Reading the interface of a minibinder against a Panacea domain protein

The starting design is an 80-residue minibinder with four helices, modelled against an antitoxin SocA-like Panacea domain-containing protein.

Target: MEKILNVAEYIFKEYYRVTGELIDEMKLQKLLYFSQRETLAILNKPLFNEEFEGWKYGPISRGVRTVFTKDGINTDTEDIKSESKYIINNIILEYGSLASWKLSKISHKEVSWLNSRKDLKDGENGNRKIKLEDIKEDAKKVKPYDHVWDMYYDEFEDVIQ

Starting design: MSKRERYLELVERAKAAARAKNPNLSEHEFYVERLARLQKATGFGKHMKREVLRGQTLAELKEALDAHITILLARIDAEE

The binder spans two areas of the target. Its fourth helix and the loop after its second lie along the target helix carrying S82, E83, Y86, N90 and L93. Its first two helices meet the target's C-terminal stretch, where W149, M151, Y152 and F156 sit among acidic residues.

Every structure and outcome here comes from prediction, and none has been measured. Each design is built on and compared with the best so far, called the incumbent. Edits always refer to the binder.

With R13M/Q39L/I76K, the modelled interface deteriorates sharply. In the incumbent, R13 rests against target F156, Q39 hydrogen bonds to target Y86, and I76 touches target W149. Leucine cannot make that hydrogen bond, and lysine brings a charge to a nonpolar contact. Either could matter, but the variant has no reliable placement to inspect.

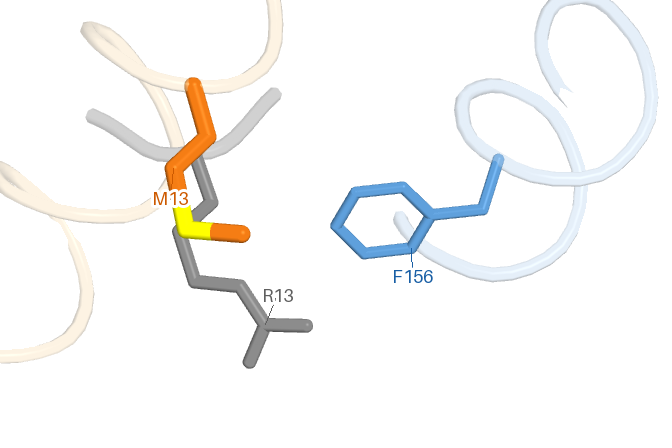
R13M is overlaid on the incumbent's pose near target F156, with the old side chain gray, the new one orange and target residues blue. Only one of the repeated predictions is pictured each time, with dashes for its possible hydrogen bonds; only those that persist from model to model count as bonds in the text.

K21E/E63Q/A67R also makes the modelled interface deteriorate badly, leaving the binder's position uncertain. K21 in the first helix pairs with target D158, which a glutamate would tend to repel. In the fourth helix, E63 hydrogen bonds to target S82, while A67 fits against S82 and Y86, where arginine may lack room.

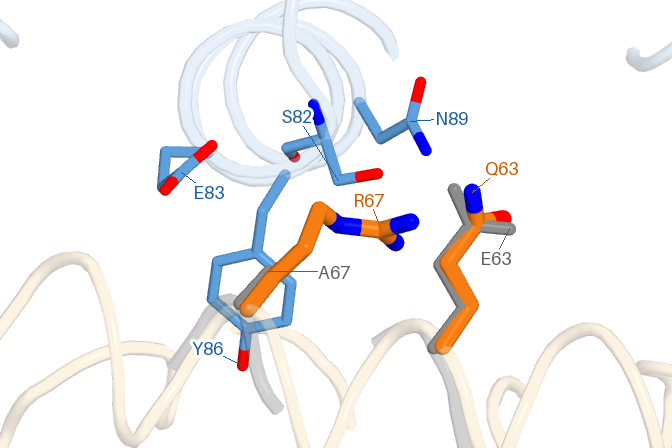
A67R and E63Q are overlaid on the incumbent's pose beside target S82, E83, Y86 and N89.

Under L35W/E63K, the modelled interface deteriorates by a wide margin. Tryptophan in the second helix still meets target Y86, but K63 only grazes target S82 and loses the hydrogen bond. The binder shifts, and R34 gives up its salt bridge to target E155. Added bulk and reversed charge are both plausible causes.

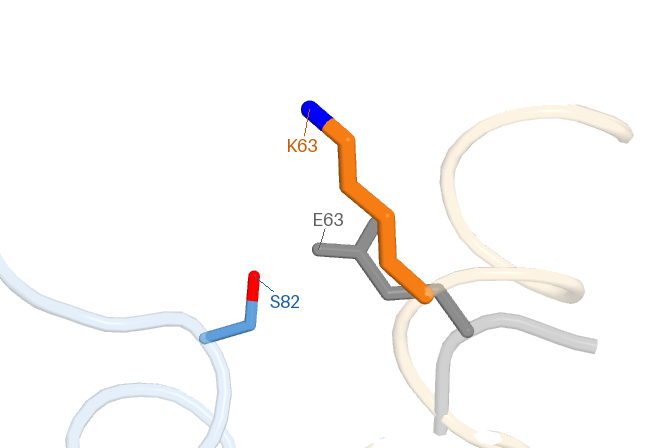
E63K is shown beside target S82.

The next design carries A17V/A41Y/A64F, and the modelled interface deteriorates. Each larger side chain keeps its old partners. V17 adds target E155, and Y41 reaches target D150 and D154, hydrogen bonding to the latter. Elsewhere, binder H47 loses its side-chain bond to target N90, and M48 leaves target L93. Gains around an edit can come with losses across the interface.

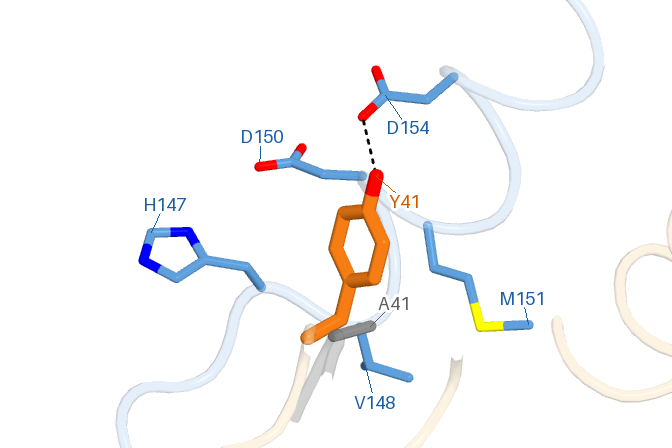
A41Y is shown with target H147, V148, D150, M151 and D154.

L38M/F44Y leaves the modelled interface about level. The loop tyrosine keeps phenylalanine's contacts with target I42 and Y86 and adds N90, P144 and Y145. In the second helix, M38 loses leucine's hold on target M151, and the pose shifts. Gains and losses may cancel, and the starting design remains the incumbent.

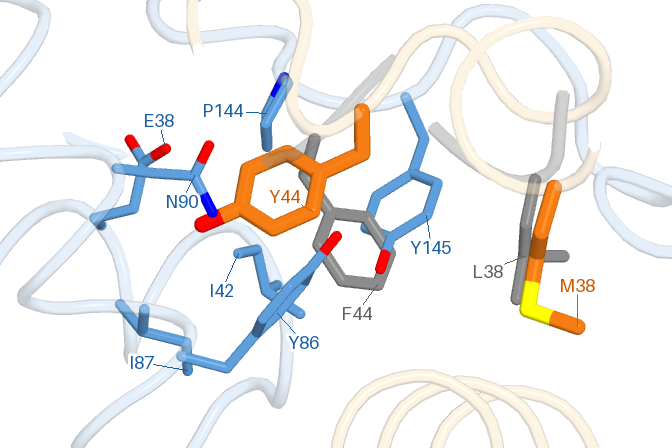
F44Y and L38M are shown with target E38, I42, Y86, I87, N90, P144 and Y145.

After K3A/Y7H/H47N, the modelled interface deteriorates greatly. A3 still touches target W149, and N47 keeps the bonds to target N90 while adding one to E94. In the first helix, however, Y7 lies among target V148, W149, M151 and Y152, whereas histidine retains only Y152. The smaller, more polar ring may cover that patch poorly, though its effect is not isolated.

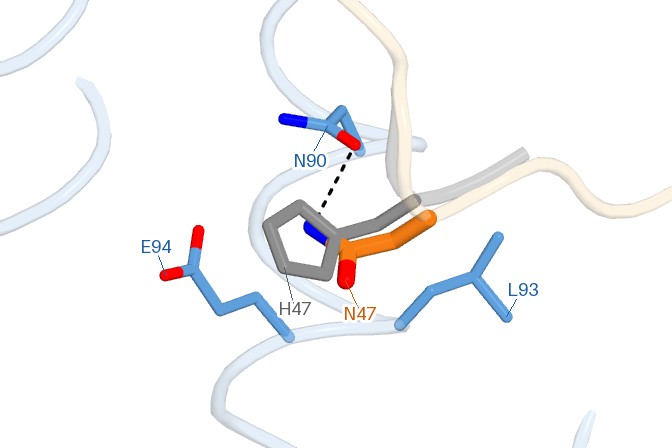
H47N is shown with target N90, L93 and E94.

With L10I/F44L, the modelled interface improves, and this design becomes the incumbent. Position 10 in the first helix changes partner from target Y152 to Y153. Leucine at 44 keeps target I42 and Y86, so that contact does not require a ring. Binder R37 loses its salt bridge to target D158. A better fit of the nonpolar side chains is possible, but the contacts do little to explain the gain.

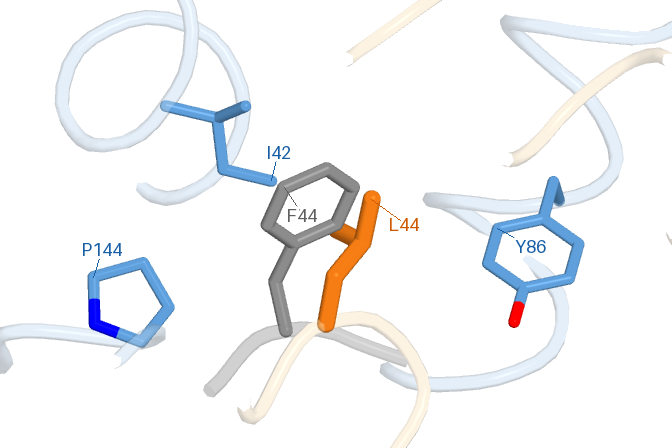
F44L is shown with target I42, Y86 and P144.

Y7L/G43V/I71V follows, and the modelled interface deteriorates severely, with no dependable pose. The incumbent's Y7 touches target W149, and its I71 nestles among target E83, Y86 and I87, so both edits shrink a contacting side chain. G43 skims target P144 and Y145 from a loop, where valine would restrict the backbone and could crowd the target.

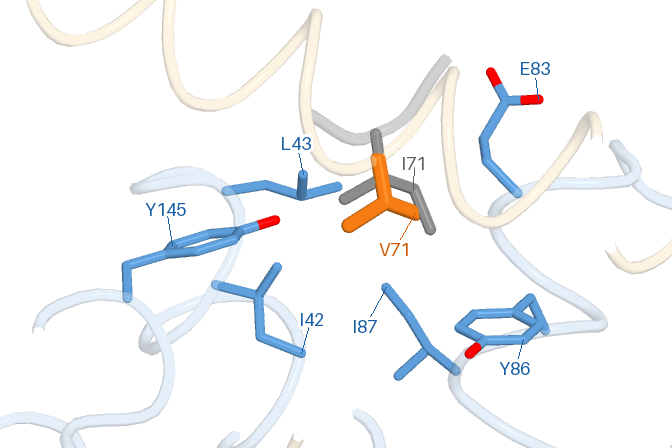
I71V is shown with target I42, L43, E83, Y86, I87 and Y145.

On M48Q alone, the modelled interface deteriorates sharply. Methionine reaches from the binder's loop to target Y86 and L93, while glutamine finds no stable partner. The binder moves, and both L35's contact and Q39's hydrogen bond with Y86 are lost. Since the two side chains are similar in length, this patch probably needs methionine's nonpolar character.

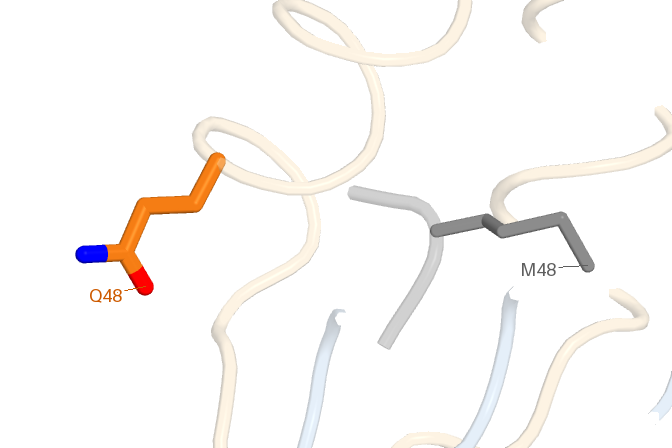
M48Q is shown with the old binder overlaid on the new pose.

R37M is another lone edit, and the modelled interface improves, giving a new incumbent. Arginine's salt bridge from the second helix to target E155 gives way to methionine against target F156. Binder A17 also meets F156, and R13 gains target Y153, although H68 loses its hydrogen bond to target Y86. Covering an aromatic ring seems worth more here than a charge pair that competes with water.

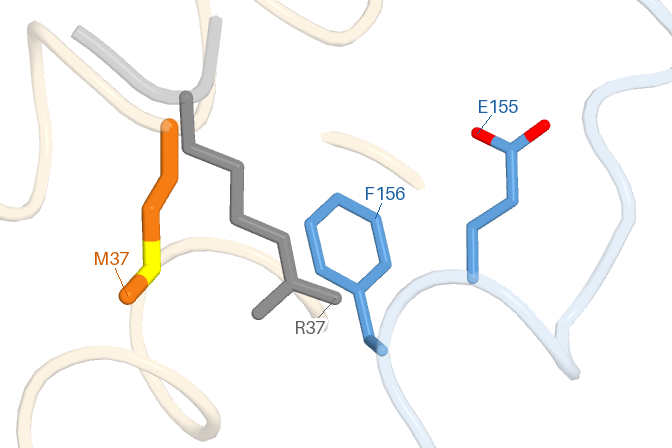
R37M is shown with target E155 and F156.

With K3R, the modelled interface is essentially unchanged, and the edit is not kept. Near the start of the first helix, lysine's contact with target W149 is exchanged for a salt bridge to target D150. The two interactions appear to be of similar value.

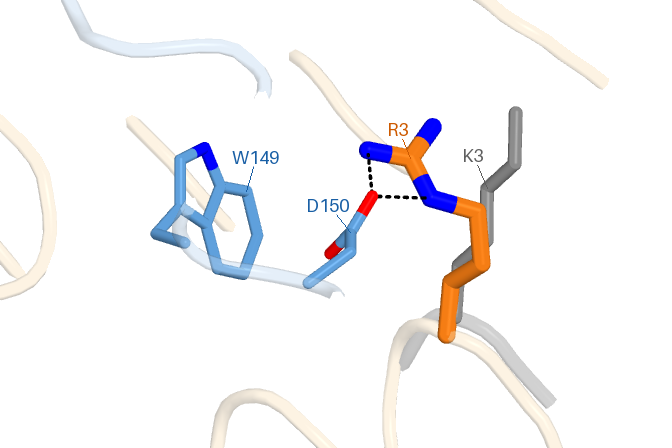
K3R is shown with target W149 and D150.

For R13F/E63S, the modelled interface holds about steady and the incumbent stays. F13 meets target I160 in place of arginine's Y153 and F156, and binder Y7 loses target W149. Serine at 63 hydrogen bonds to target S82, which the incumbent's glutamate only brushes. Neither original charge looks indispensable in this setting.

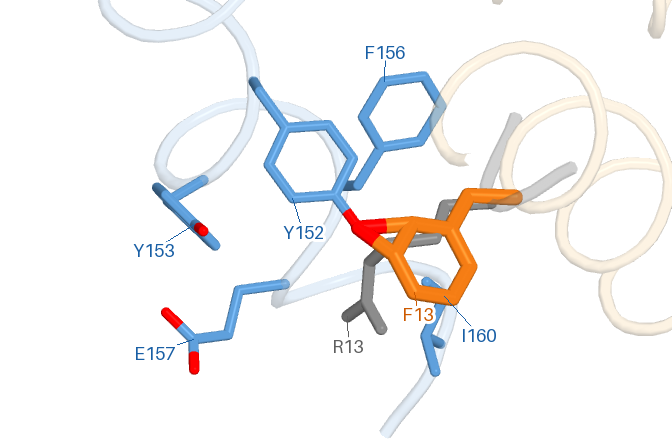
R13F is shown with target Y152, Y153, F156, E157 and I160.

E60F/L72Y/A78L changes the fourth helix, and the modelled interface improves, making this the incumbent. Where L72 touches target Y145, tyrosine lies against H147 and W149 and hydrogen bonds to both, as well as to the D146 backbone. Its ring and hydroxyl suit a surface that is both aromatic and polar. L78 reaches target L43 and N44, where alanine has no lasting contact, while F60 only grazes target N89. Positions 72 and 78 look the likelier contributors, but none of the edits is tested alone.

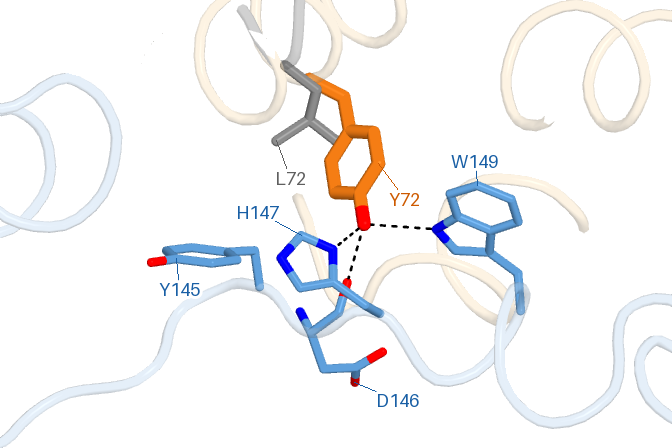
L72Y is shown with target Y145, D146, H147 and W149.

With Y7F/R13E/A74V, the modelled interface deteriorates heavily and no pose can be trusted. In the current incumbent, R13 touches target F156, bonds to the Y153 backbone and pairs with E157, so glutamate would face a like charge. Y7, beside target W149, loses its hydroxyl, and position 74 gains bulk near target L43.

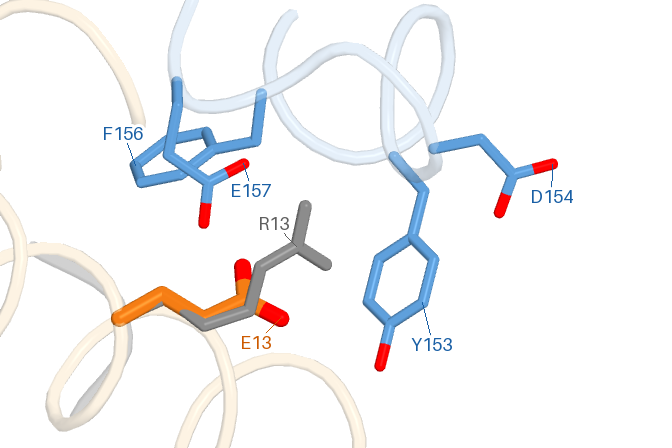
R13E is overlaid on the incumbent's pose beside target Y153, D154, F156 and E157.

Y7F/R13M/L78I makes the modelled interface deteriorate. F7 scarcely reaches target W149, and I78 keeps target L43 but loses N44. M13 spreads over target Y153, F156, E157 and I160, without arginine's hydrogen bond or salt bridge. This design shares Y7F with the previous one and fares less badly, which suggests that R13E, A74V or both add to the damage there.

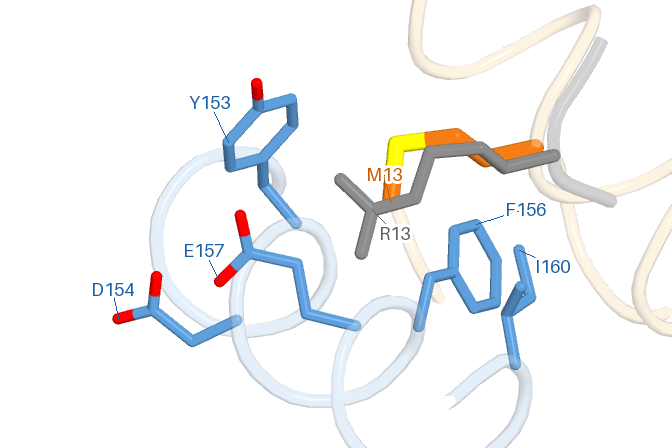
R13M is shown with target Y153, D154, F156, E157 and I160.

Next comes I71S/R75E, and the modelled interface deteriorates steeply, leaving no credible placement. Serine removes much of the nonpolar bulk that the fourth helix presents to target E83, Y86 and I87. A turn away, R75 donates hydrogen bonds to the backbone of target A41 and I42, and also bonds to N44 and Y145. Glutamate cannot donate to backbone carbonyls, so either edit could be costly.

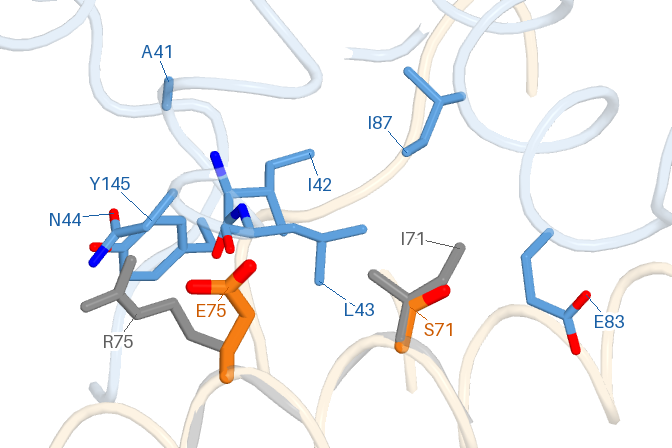
R75E and I71S are overlaid on the incumbent's pose among target A41, I42, L43, N44, E83, I87 and Y145.

Under E9M/A14Q, the modelled interface deteriorates markedly. M9 loses glutamate's hydrogen bond to target Y153 and makes no regular contact. Q14 hardly meets target F156, against which alanine fits. The pose shifts and binder K3 leaves target H147 and W149, suggesting that the first helix has come unseated.

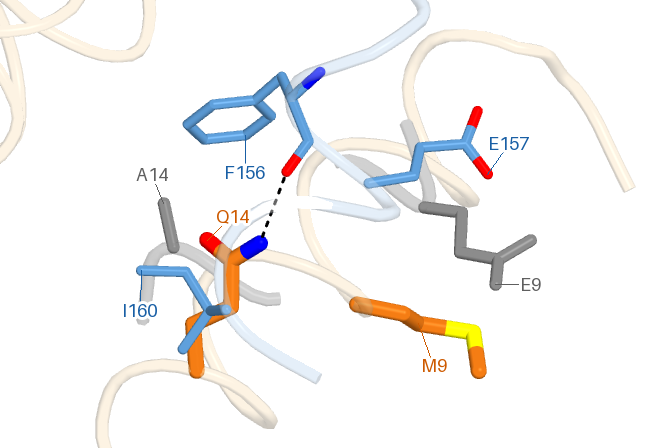
A14Q and E9M are shown near target F156, E157 and I160, with the old binder overlaid on the new pose.

With G45W/K46H/Y72D, the modelled interface deteriorates drastically and the binder has no settled position. G45 lies close to target Y86, N90 and P144, probably leaving little room for tryptophan. K46 bonds to target N90 through its backbone, which histidine could in principle preserve. Aspartate at 72 removes the ring that meets target H147 and W149 and puts a negative charge near D146.

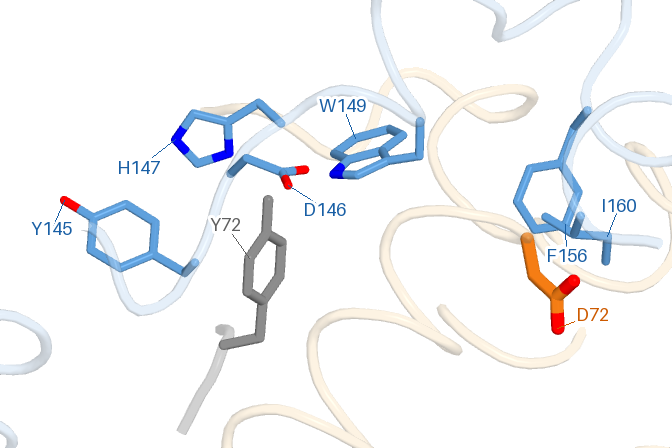
Y72D is overlaid on the incumbent's pose beside target Y145, D146, H147, W149, F156 and I160.

The best design overall carries L10I/R37M/F44L/E60F/L72Y/A78L. Its modelled interface is confidently predicted and greatly improved over the start.

Final design: MSKRERYLEIVERAKAAARAKNPNLSEHEFYVERLAMLQKATGLGKHMKREVLRGQTLAFLKEALDAHITIYLARIDLEE

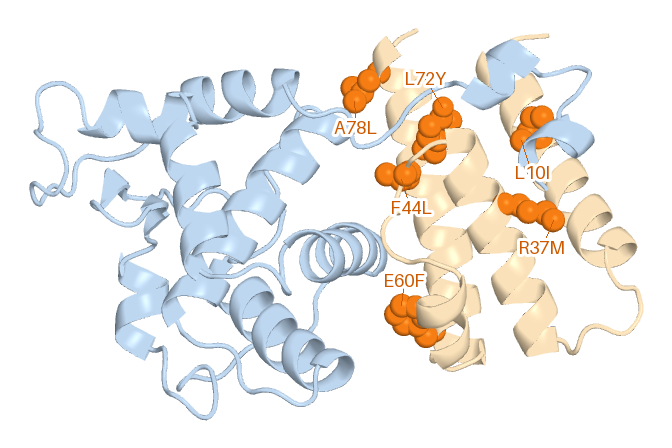
The final complex is shown with the target pale blue, the binder pale orange and side chains that differ from the start as orange spheres.

The predictions favor a binder that covers target Y86 and its neighbors with nonpolar side chains at 35, 44, 48 and 71, alongside alanines at 64 and 67. Binder Q39 and H68 hydrogen bond to Y86, and the backbone at 46 and 47 holds target N90. The clearest single lesson is to keep position 48 nonpolar.

On the target's C-terminal stretch, the predictions favor covering W149, Y153, F156 and I160. The best design uses tyrosine at 7, isoleucine at 10, alanine at 14 and methionine at 37, the last being preferred to a salt-bridging arginine. E9 and R13 supply polar contacts there. Along the fourth helix, the favored combination is tyrosine at 72 against target H147 and W149, arginine at 75 for the backbone of target A41 and I42, and leucine at 78 against target L43.

The predictions disfavor designs that put acids at 13, 21, 72 or 75, shrink I71, replace Y7, or add bulk at close-fitting positions such as 14, 43, 45 and 67. Those warnings come from combined edits, so each is less certain than the findings at 37 and 48.